The starting design is a two-helix, 63-residue minibinder against beta-phosphoglucomutase from Bacillaceae.

Target: MKQIKVVIFDMDGVISNTVPLHFETNSRLAKQLGVDFTEEWNQSLQGLSRRKTVDAMIKRCGRTYKEQEIADICEEKNKHYQQLISKLTAEDAQPGIRAFIQQLANRNIPMVIASASQNAELVLTQLQLIDYFQDVVDVTKLKKGKPDPEIFLKAAELAGADPSECVAIEDGEPGLSAILQTEMFSVGVGHEPFLKQADLYLDSTLKLTVEALERALNERQLVLK

Starting design: MSREEINTEYMEASRAYREARREARANGTDPELDERFERFAEALARFHEASSGSNRSRRDRWR

Computed backbone of the complex, before any changes:
């Protein structure tokens, strides 16, 4: 049977309980722009870059913004977000994910972060999880964002693995769509209907265990290293 | 340094040190002897200092 040698993680909503922080920063911006903002809309924006998120919100406000104005909005949003993440602690990891990461580490399975966030290192450091990851993809060097598969293919490359030797874990439609364009084994975690298209669907990170992953892999003639 | 500058330096130093770790793994050497480790260690210390400064209170618990 073919071996899985690497696990690739999205960060927001998979490892970190940071979607509420994005909701807070996006809600503040939406209020400043005079647009209505919902948790549903916030969820649809997960996985996008800060710039694409701001562009989407500006598009709804009906005003034209100069490039420098958009840059200033992005900078202010990032400053606000960084203030929020400075208060994160180890307790702000998603339920069960620390145990799952520790189980993978105990098996010497490399782990790589594939997050659209330019703040991934800061978040993972606040959670006391950064040292578990062999690498974090540098999104500033990518040509395309999710749903393009580039970020996941780069994560596999950094780990020295073929995509067919990787598991990739997502909670969002753009990211899962990216994974589904590769040969990676996909895990979708959450309540979005699109996530059921993953090879393994779980409705909570509490259910993401090595045992559950191994069972799903074995059904596909795959084995965890 | 501003909080923003501390955060940016930490992210850059962390990325540079991960590159040093990849090279050390390939060469069978100790990454903590690489000059990028000193930059990373200093940046991490400043980052922790700034994070602790936003939460100054320490409370002892009564029983």
């Amino acid at each position: 049977m073919k071996q899985i040698k690497v696990v690739i993680f999205d960060m927001d909503g998979v490892i970190s309980n940071t979607v509420p922080l994005h909701f807070e920063t996006n809600s503040r911006l939406a209020k400043q722009l005079g647009v209505d903002f919902t948790e549903e809309w916030n969820q649809s924006l997960q996985g996008l870059s800060r710039r694409k998120t701001v562009d989407a919100m500006i598009k709804r406000c009906g005003r034209t913004y100069k490039e420098q104005e958009i840059a200033d909005i992005c900078e202010e949003k990032n400053k606000h977000y960084q203030q929020l993440i400075s208060k994160l602690t180890a307790e702000d990891a998603q339920p069960g994910i620390r145990a799952f990461i520790q189980q993978l580490a105990n098996r010497n399975i490399p782990m790589v972060i594939a997050s659209a966030s330019q703040n991934a290192e800061l978040v993972l450091t606040q959670l006391q999880l950064i040292d578990y990851f062999q690498d974090v993809v540098d999104v500033t060097k990518l040509k395309k964002g999710k749903p393009d598969p580039e970020i996941f293919l780069k994560a596999a490359e950094l780990a020295g693995a073929d995509p067919s030797e990787c598991v990739a874990i997502e909670d969002g439609e753009p990211g899962l769509s990216a994974i589904l364009q590769t040969e990676m084994f996909s895990v979708g975690v959450g309540h979005e209907p699109f996530l059921k298209q993953a090879d393994l669907y779980l409705d909570s990170t509490l259910k993401l265990t090595v045992e559950a992953l191994e069972r799903a892999l074995n059904e596909r003639q795959l084995v965890l290293k | 340094m501003s909080r923003e500058e501390i955060n940016t330096e930490y992210m850059e130093a962390s990325r540079a040190y991960r590159e040093a770790r990849r090279e050390a793994r390939a060469n069978g050497t100790d990454p903590e002897l690489d000059e990028r480790f000193e930059r990373f260690a200093e940046a991490l210390a400043r980052f922790h200092e700034a994070s602790s400064g936003s939460n100054r209170s320490r409370r002892d618990r009564w029983r």

The binder's first helix makes most of the contacts. Its Asn7, Tyr10 and Met11 rest on target Leu122, while Arg15, Arg18 and Arg22 form salt bridges with target Glu121 or Asp135. From the second helix, Phe47 lies against target Leu122, Thr125 and Gln126.

All structures, and all verdicts on whether binding rises, falls or holds, are computed rather than measured. Every mutation is in the binder and is judged against the current lead, initially the starting design.

## Mutant 1

Q: What does Met11→Ile + Phe47→Leu do?

A: It is predicted to improve binding and becomes the current lead. Both new side chains keep hydrophobic contact with target Leu122, though Leu47 gives up target Thr125 and Gln126. Binder Arg15 gains a salt bridge to target Asp138. Compact aliphatic groups may let the helices settle better.

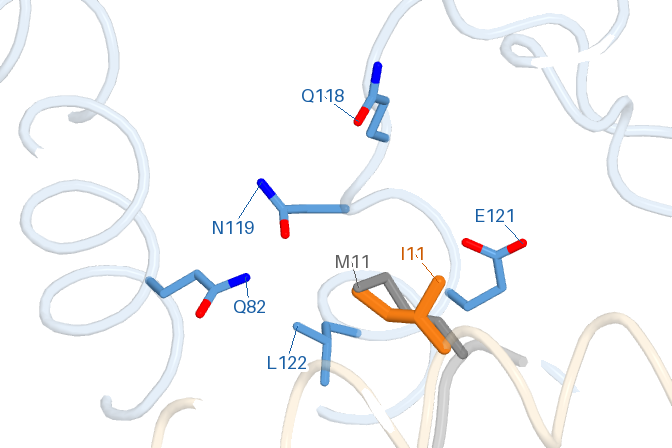
Met11→Ile near target Leu122, with the old side chain gray, the new one orange and target residues blue. Only one of the repeated predictions is pictured each time, with dashes for its possible hydrogen bonds; the text counts only contacts that most of the models share.

## Mutant 2

Q: How does Ser14→Asn + Arg15→Glu fare?

A: The calculation strongly disfavors it, finding no reliable pose. Binder Ser14 rested on target Glu121, and Arg15 paired with target Glu121 and Asp138. A glutamate between those acids would probably be repelled, though Asn14 may contribute.

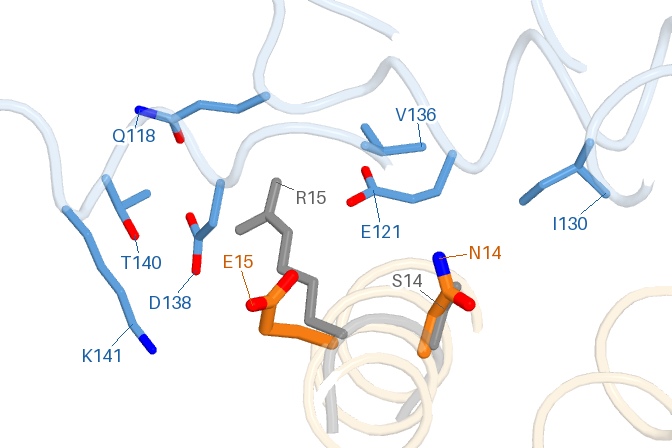
Ser14→Asn + Arg15→Glu, overlaid on the earlier pose near target Glu121 and Asp138.

## Mutant 3

Q: What follows from Phe40→Tyr + Leu44→Lys + Ser51→Ile?

A: The calculation favors it, making it the current lead. Leu44 only grazed target Thr125, whereas Lys44 forms a salt bridge with target Asp131, plausibly a useful charge match. Tyr40 now brushes target Ile130 and Asp131, and Ile51 lightly meets target Ser86 and Gln126.

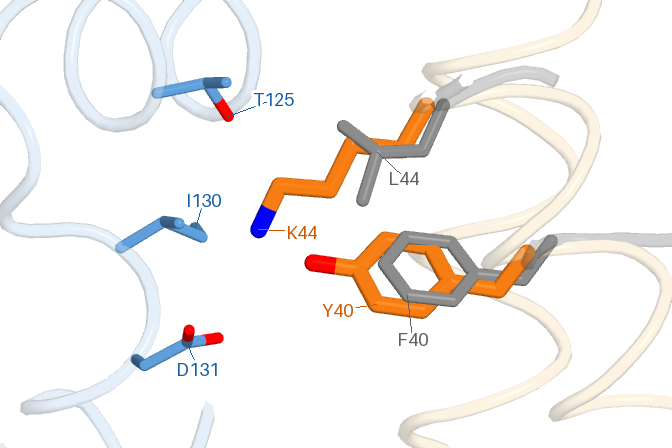
Phe40→Tyr + Leu44→Lys near target Ile130 and Asp131.

## Mutant 4

Q: How does Glu4→Tyr + Arg15→Lys compare?

A: It is predicted to impair binding. Tyr4 removes a like-charge pairing with target Glu75 and hydrogen-bonds to target Asn78. Lys15 keeps the salt bridge to target Asp138 but loses the one to Glu121 and the hydrogen bond to Gln118's backbone. Arginine's broad guanidinium group may be needed to span these partners.

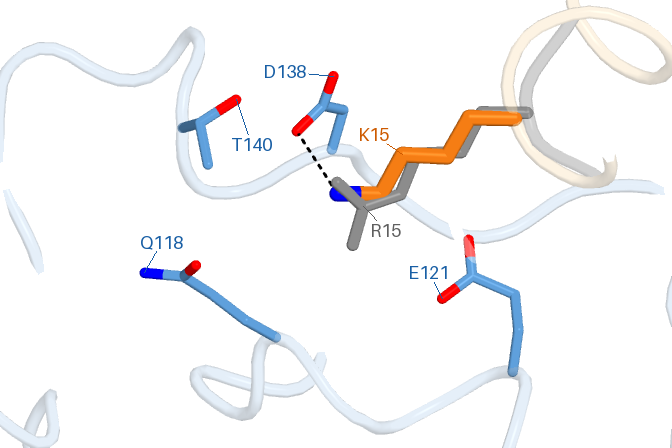
Arg15→Lys near target Gln118, Glu121 and Asp138.

## Mutant 5

Q: What about Thr8→Asn + Tyr10→Phe + Ile51→Val?

A: It is predicted to improve binding and takes over as the current lead. Phe10 sheds a hydrogen bond to target Thr125 but reaches hydrophobic target Ile130. Val51 sits more closely on target Ser86 and Gln126, while position 8 still lacks a steady contact. Binder His48 now hydrogen-bonds to target Thr125, and binder Arg18 engages target Asp131 and Ile130's backbone. The gain may be shared.

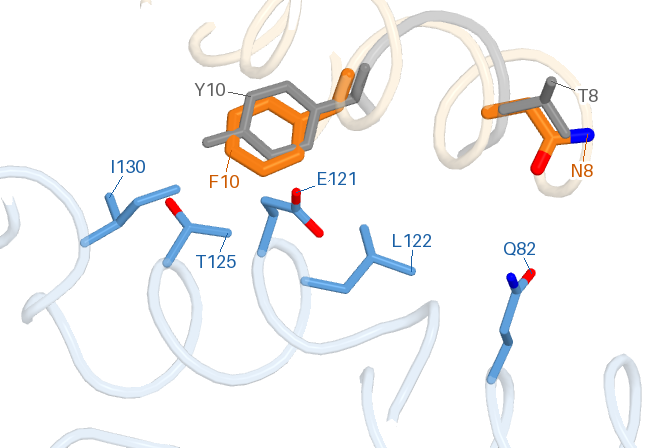
Thr8→Asn + Tyr10→Phe near target Gln82, Leu122, Thr125 and Ile130.

## Mutant 6

Q: What is the effect of Arg18→Ile + Arg59→Asp?

A: The calculation disfavors it, and the binder adopts a different pose. Ile18 lies on target Glu121 and Thr125, and position 59, previously free, pairs with target Lys31. Arg18's bonds to target Asp131 and the backbones of Ile130 and Phe133, which isoleucine cannot make, may have anchored the old pose.

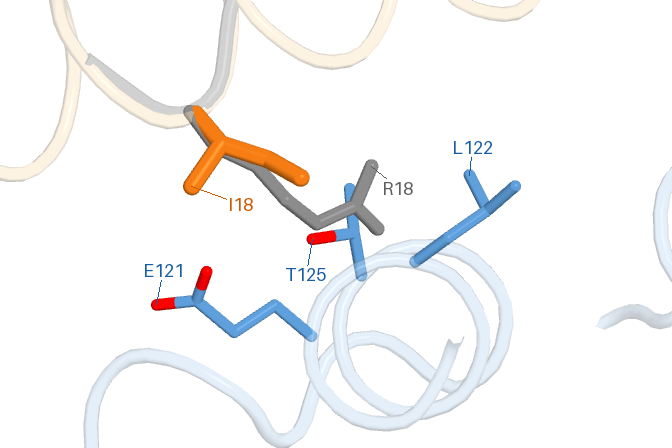
Arg18→Ile near target Glu121 and Thr125, with the old binder overlaid on the new pose.

## Mutant 7

Q: Where does Glu19→Gln + Arg21→Gln + Arg25→Thr lead?

A: It is predicted to impair binding. Position 19 has no steady contact either way. Arg21 hydrogen-bonded to the backbones of target Phe133 and Gln134, and Arg25 paired with target Asp135. Their shorter, neutral replacements lose hold of this loop, a likely cause.

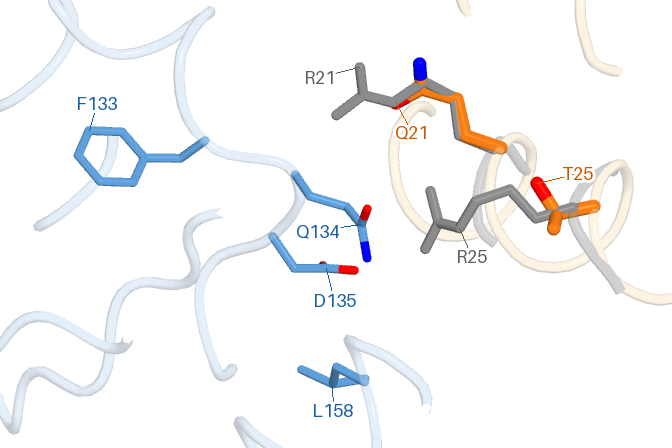
Arg21→Gln + Arg25→Thr near target Phe133, Gln134 and Asp135.

## Mutant 8

Q: How is Glu4→His + Arg58→Gly judged?

A: Predicted binding is about unchanged, so the current lead stays. The mutations remove like-charge pairings with target Glu75 and Lys87, and His4 skims target Gln82. Those repulsions may cost little, or binder Val51's lost contact with target Gln126 may offset the relief.

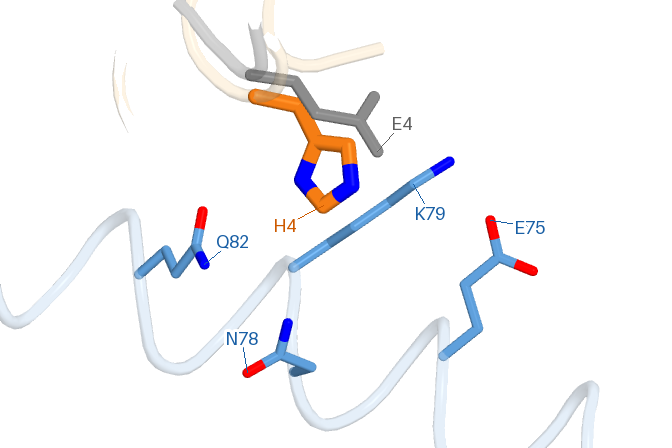
Glu4→His near target Glu75 and Gln82.

## Mutant 9

Q: What comes of Asn7→Met + Asn55→Arg?

A: The calculation is essentially indifferent, and neither mutation is kept. Met7 trades a hydrogen bond to target Gln82 for added packing on target Ser86. Position 55 swaps a faint touch on Ser86 for a hydrogen bond to target Gln126, which binder Val51 lets go. These exchanges may cancel.

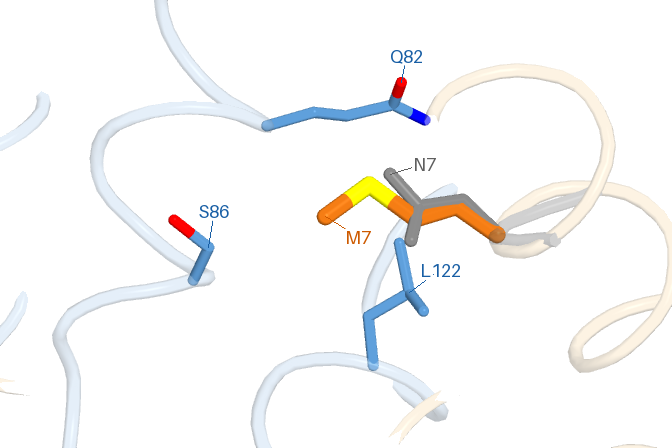
Asn7→Met near target Gln82, Ser86 and Leu122.

## Mutant 10

Q: What happens with Arg18→Lys + Arg21→Tyr + Arg25→Lys?

A: It is predicted to impair binding severely, leaving no dependable pose. These arginines held the target's stretch from Ile130 to Asp135 through salt bridges and backbone hydrogen bonds. The lysines preserve charge, suggesting that shape and hydrogen bonding also matter, although Tyr21 could be responsible.

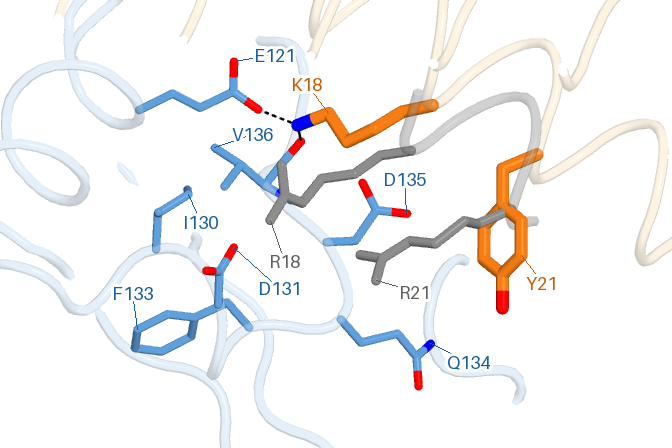
Arg18→Lys + Arg21→Tyr near target Asp131, Phe133, Gln134 and Asp135.

## Mutant 11

Q: How does Asn7→Met + Ala26→Arg perform?

A: Predicted binding holds roughly level, and the current lead remains. Met7 again covers target Gln82, Ser86 and Leu122 without asparagine's hydrogen bond. Position 26 has no steady partner before or after. A new salt bridge from binder Glu4 to target Lys79 brings no evident net gain.

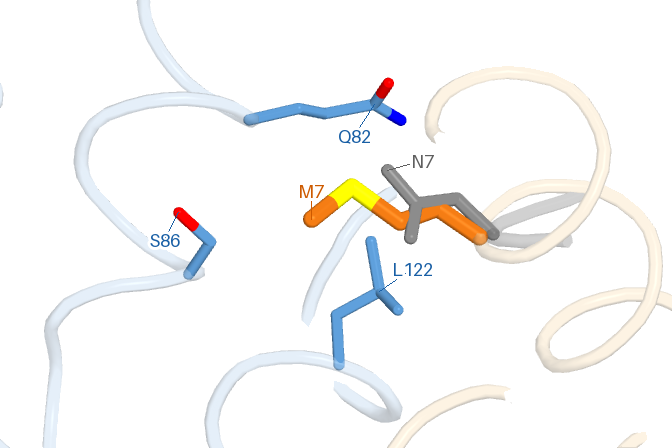
Asn7→Met beside target Gln82, Ser86 and Leu122.

## Mutant 12

Q: What does Arg22→Val + Leu47→Gly + Val51→Lys do?

A: It is heavily disfavored by the calculation, with no trustworthy pose. Arg22 paired with target Asp135 and lay on Leu158, Leu47 covered target Leu122, and Val51 met target Ser86 and Gln126. Valine cannot form the salt bridge, and glycine removes packing and may loosen the helix. No single cause is isolated.

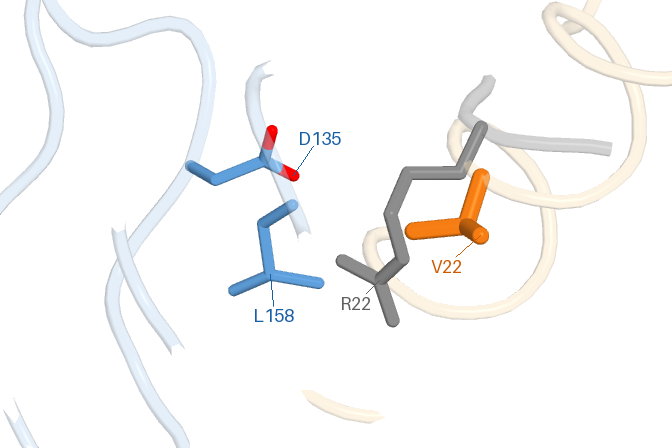
Arg22→Val near target Asp135 and Leu158.

## Mutant 13

Q: How does Glu4→Tyr + Arg25→Gln + His48→Tyr fare?

A: The calculation disfavors it. Tyr4 gains hydrogen bonds to target Glu75 and Asn78, and Tyr48 bonds to target Thr125 through its backbone. However, Gln25 loses target Gln134 and Asp135, and binder Arg18 releases target Asp131. The lost salt bridges may outweigh the gains.

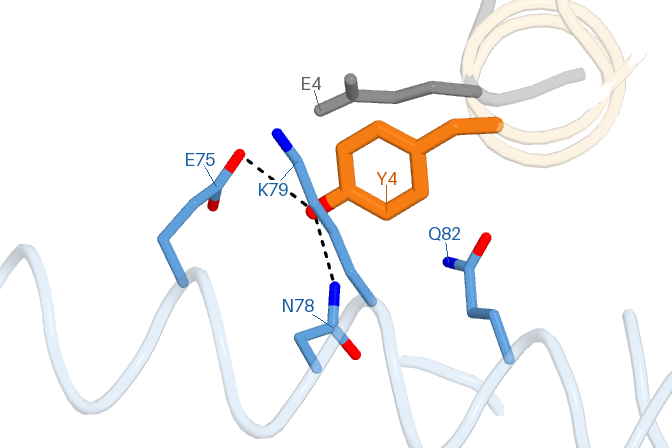
Glu4→Tyr near target Glu75, Asn78, Lys79 and Gln82.

## Mutant 14

Q: What about Ile11→Leu + Glu19→Lys + Arg25→Tyr?

A: It is predicted to impair binding sharply. Leu11 still touches target Leu122, and position 19 remains free. Tyr25 loses target Gln134 and Asp135, while binder Arg15 loses its salt bridge to target Asp138. Weakening both charged sites may explain the drop, but the contacts do not show why Arg15 shifts.

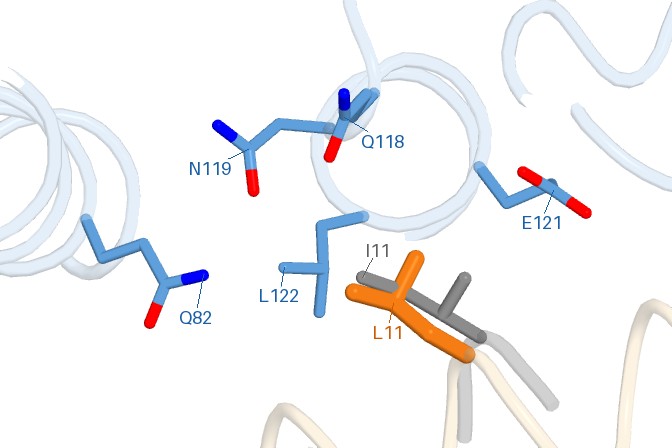
Ile11→Leu near target Glu121 and Leu122.

## Mutant 15

Q: What follows from Arg15→Val + His48→Gln + Arg58→Gln?

A: The calculation strongly disfavors it. Val15 merely grazes target Glu121 and Asp138, Gln48 drops the hydrogen bond to target Thr125, and binder Arg18 switches from target Asp131 to Glu121. Gln58 removes the like charge near target Lys87. Since mutant 8 tolerated losing Arg58, positions 15 and 48 are likelier causes.

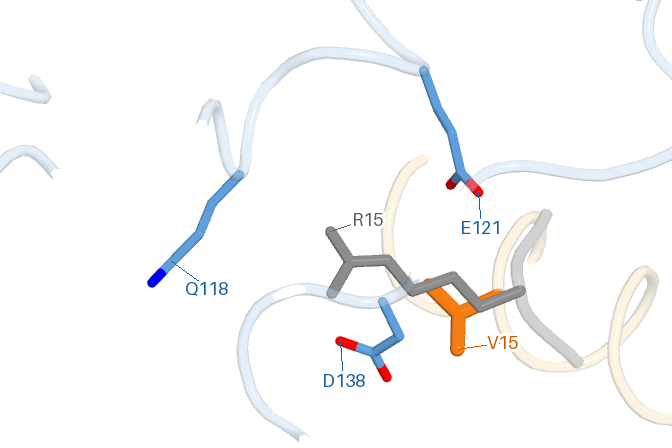
Arg15→Val near target Gln118, Glu121 and Asp138.

## Mutant 16

Q: How is Arg18→Met + Arg22→Ala + Val51→Phe judged?

A: It is predicted to impair binding greatly, and no credible pose emerges. Neither methionine nor alanine can replace the arginines' salt bridges to target Asp131 and Asp135. Phe51 may also crowd target Ser86 and Gln126, where valine fitted.

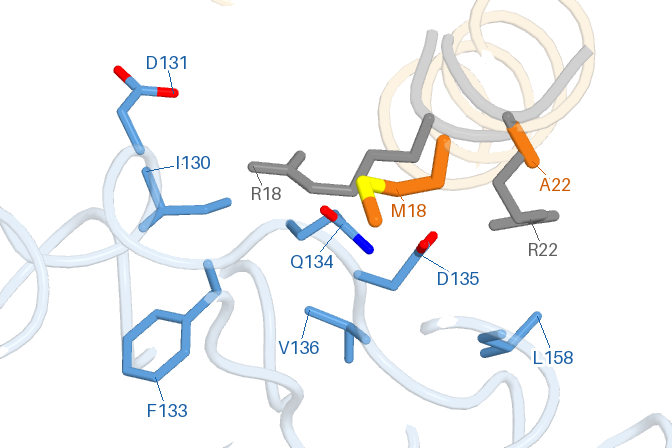
Arg18→Met + Arg22→Ala, overlaid on the earlier pose near target Asp131, Asp135 and Leu158.

## Mutant 17

Q: What is the effect of Glu4→His + Asn7→Met?

A: The calculation sees little difference, so the current lead stands. His4 rests on target Lys79 and supplies the hydrogen bond to target Gln82 that Met7 gives up, while Met7 adds target Ser86. This end of the helix appears tolerant.

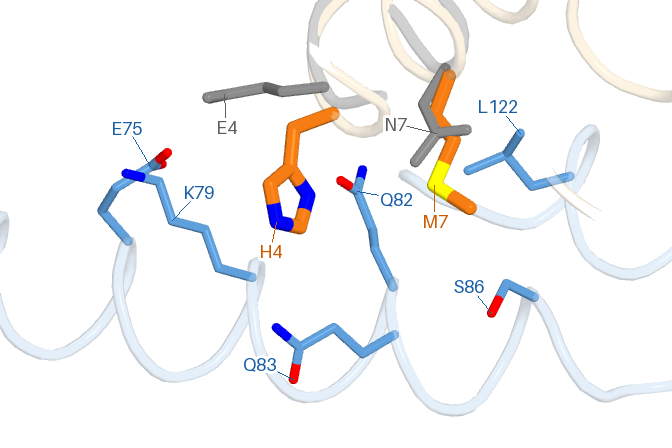
Glu4→His + Asn7→Met near target Lys79, Gln82, Ser86 and Leu122.

## Mutant 18

Q: How does Arg15→Tyr + Arg22→Tyr + His48→Ser compare?

A: It is strongly disfavored by the calculation, which yields no convincing pose. Uncharged tyrosines cannot reproduce the salt bridges to target Glu121, Asp138 and Asp135, and serine may be too short to reach target Thr125 as His48 did.

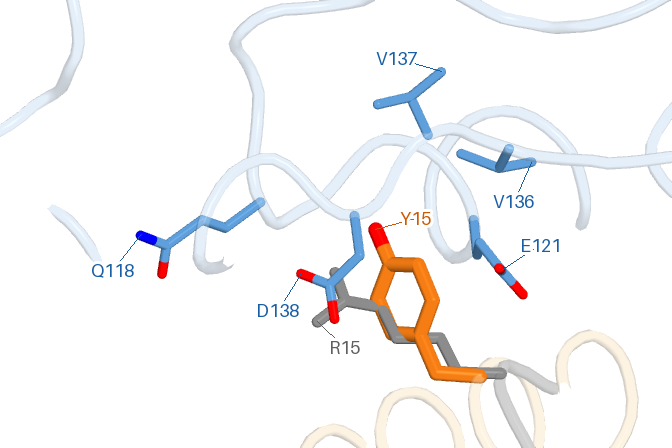
Arg15→Tyr near target Gln118, Glu121 and Asp138.

## What the target wants

The best design is mutant 5, which carries forward the mutations of mutants 1 and 3, with valine replacing isoleucine at position 51. It is predicted to bind far better than the start, with a confidently modelled interface.

Final design: MSREEINNEFIEASRAYREARREARANGTDPELDERFERYAEAKARLHEAVSGSNRSRRDRWR

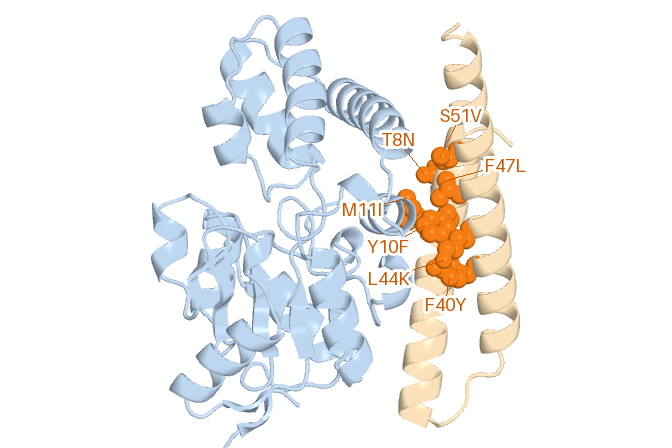
The final complex, target pale blue and binder pale orange, with side chains that differ from the start as orange spheres.

The predictions favor a hydrophobic patch beside a row of arginines. Binder Phe10, Ile11 and Leu47 cover target Leu122, while small, branched Val51 meets target Ser86 and Gln126. Binder Arg15 spans target Glu121 and Asp138, and Arg18, Arg21, Arg22 and Arg25 hold the acids and backbone from target Ile130 to Asp135. On the second helix, hydrogen-bonding Tyr40 and positive Lys44 engage target Asp131, and His48 bonds to target Thr125.

Because mutations came in groups, individual roles remain inferences. Still, the predictions favor keeping those arginines: every mutant replacing any of them was disfavored, even with lysine. They also argue against combinations that strip position 47's side chain or put a bulky or charged one at 51. Binder positions 7 and 58 tolerate the changes tried, as does position 4 with histidine, but extra contacts or charge relief there brought no clear predicted gain.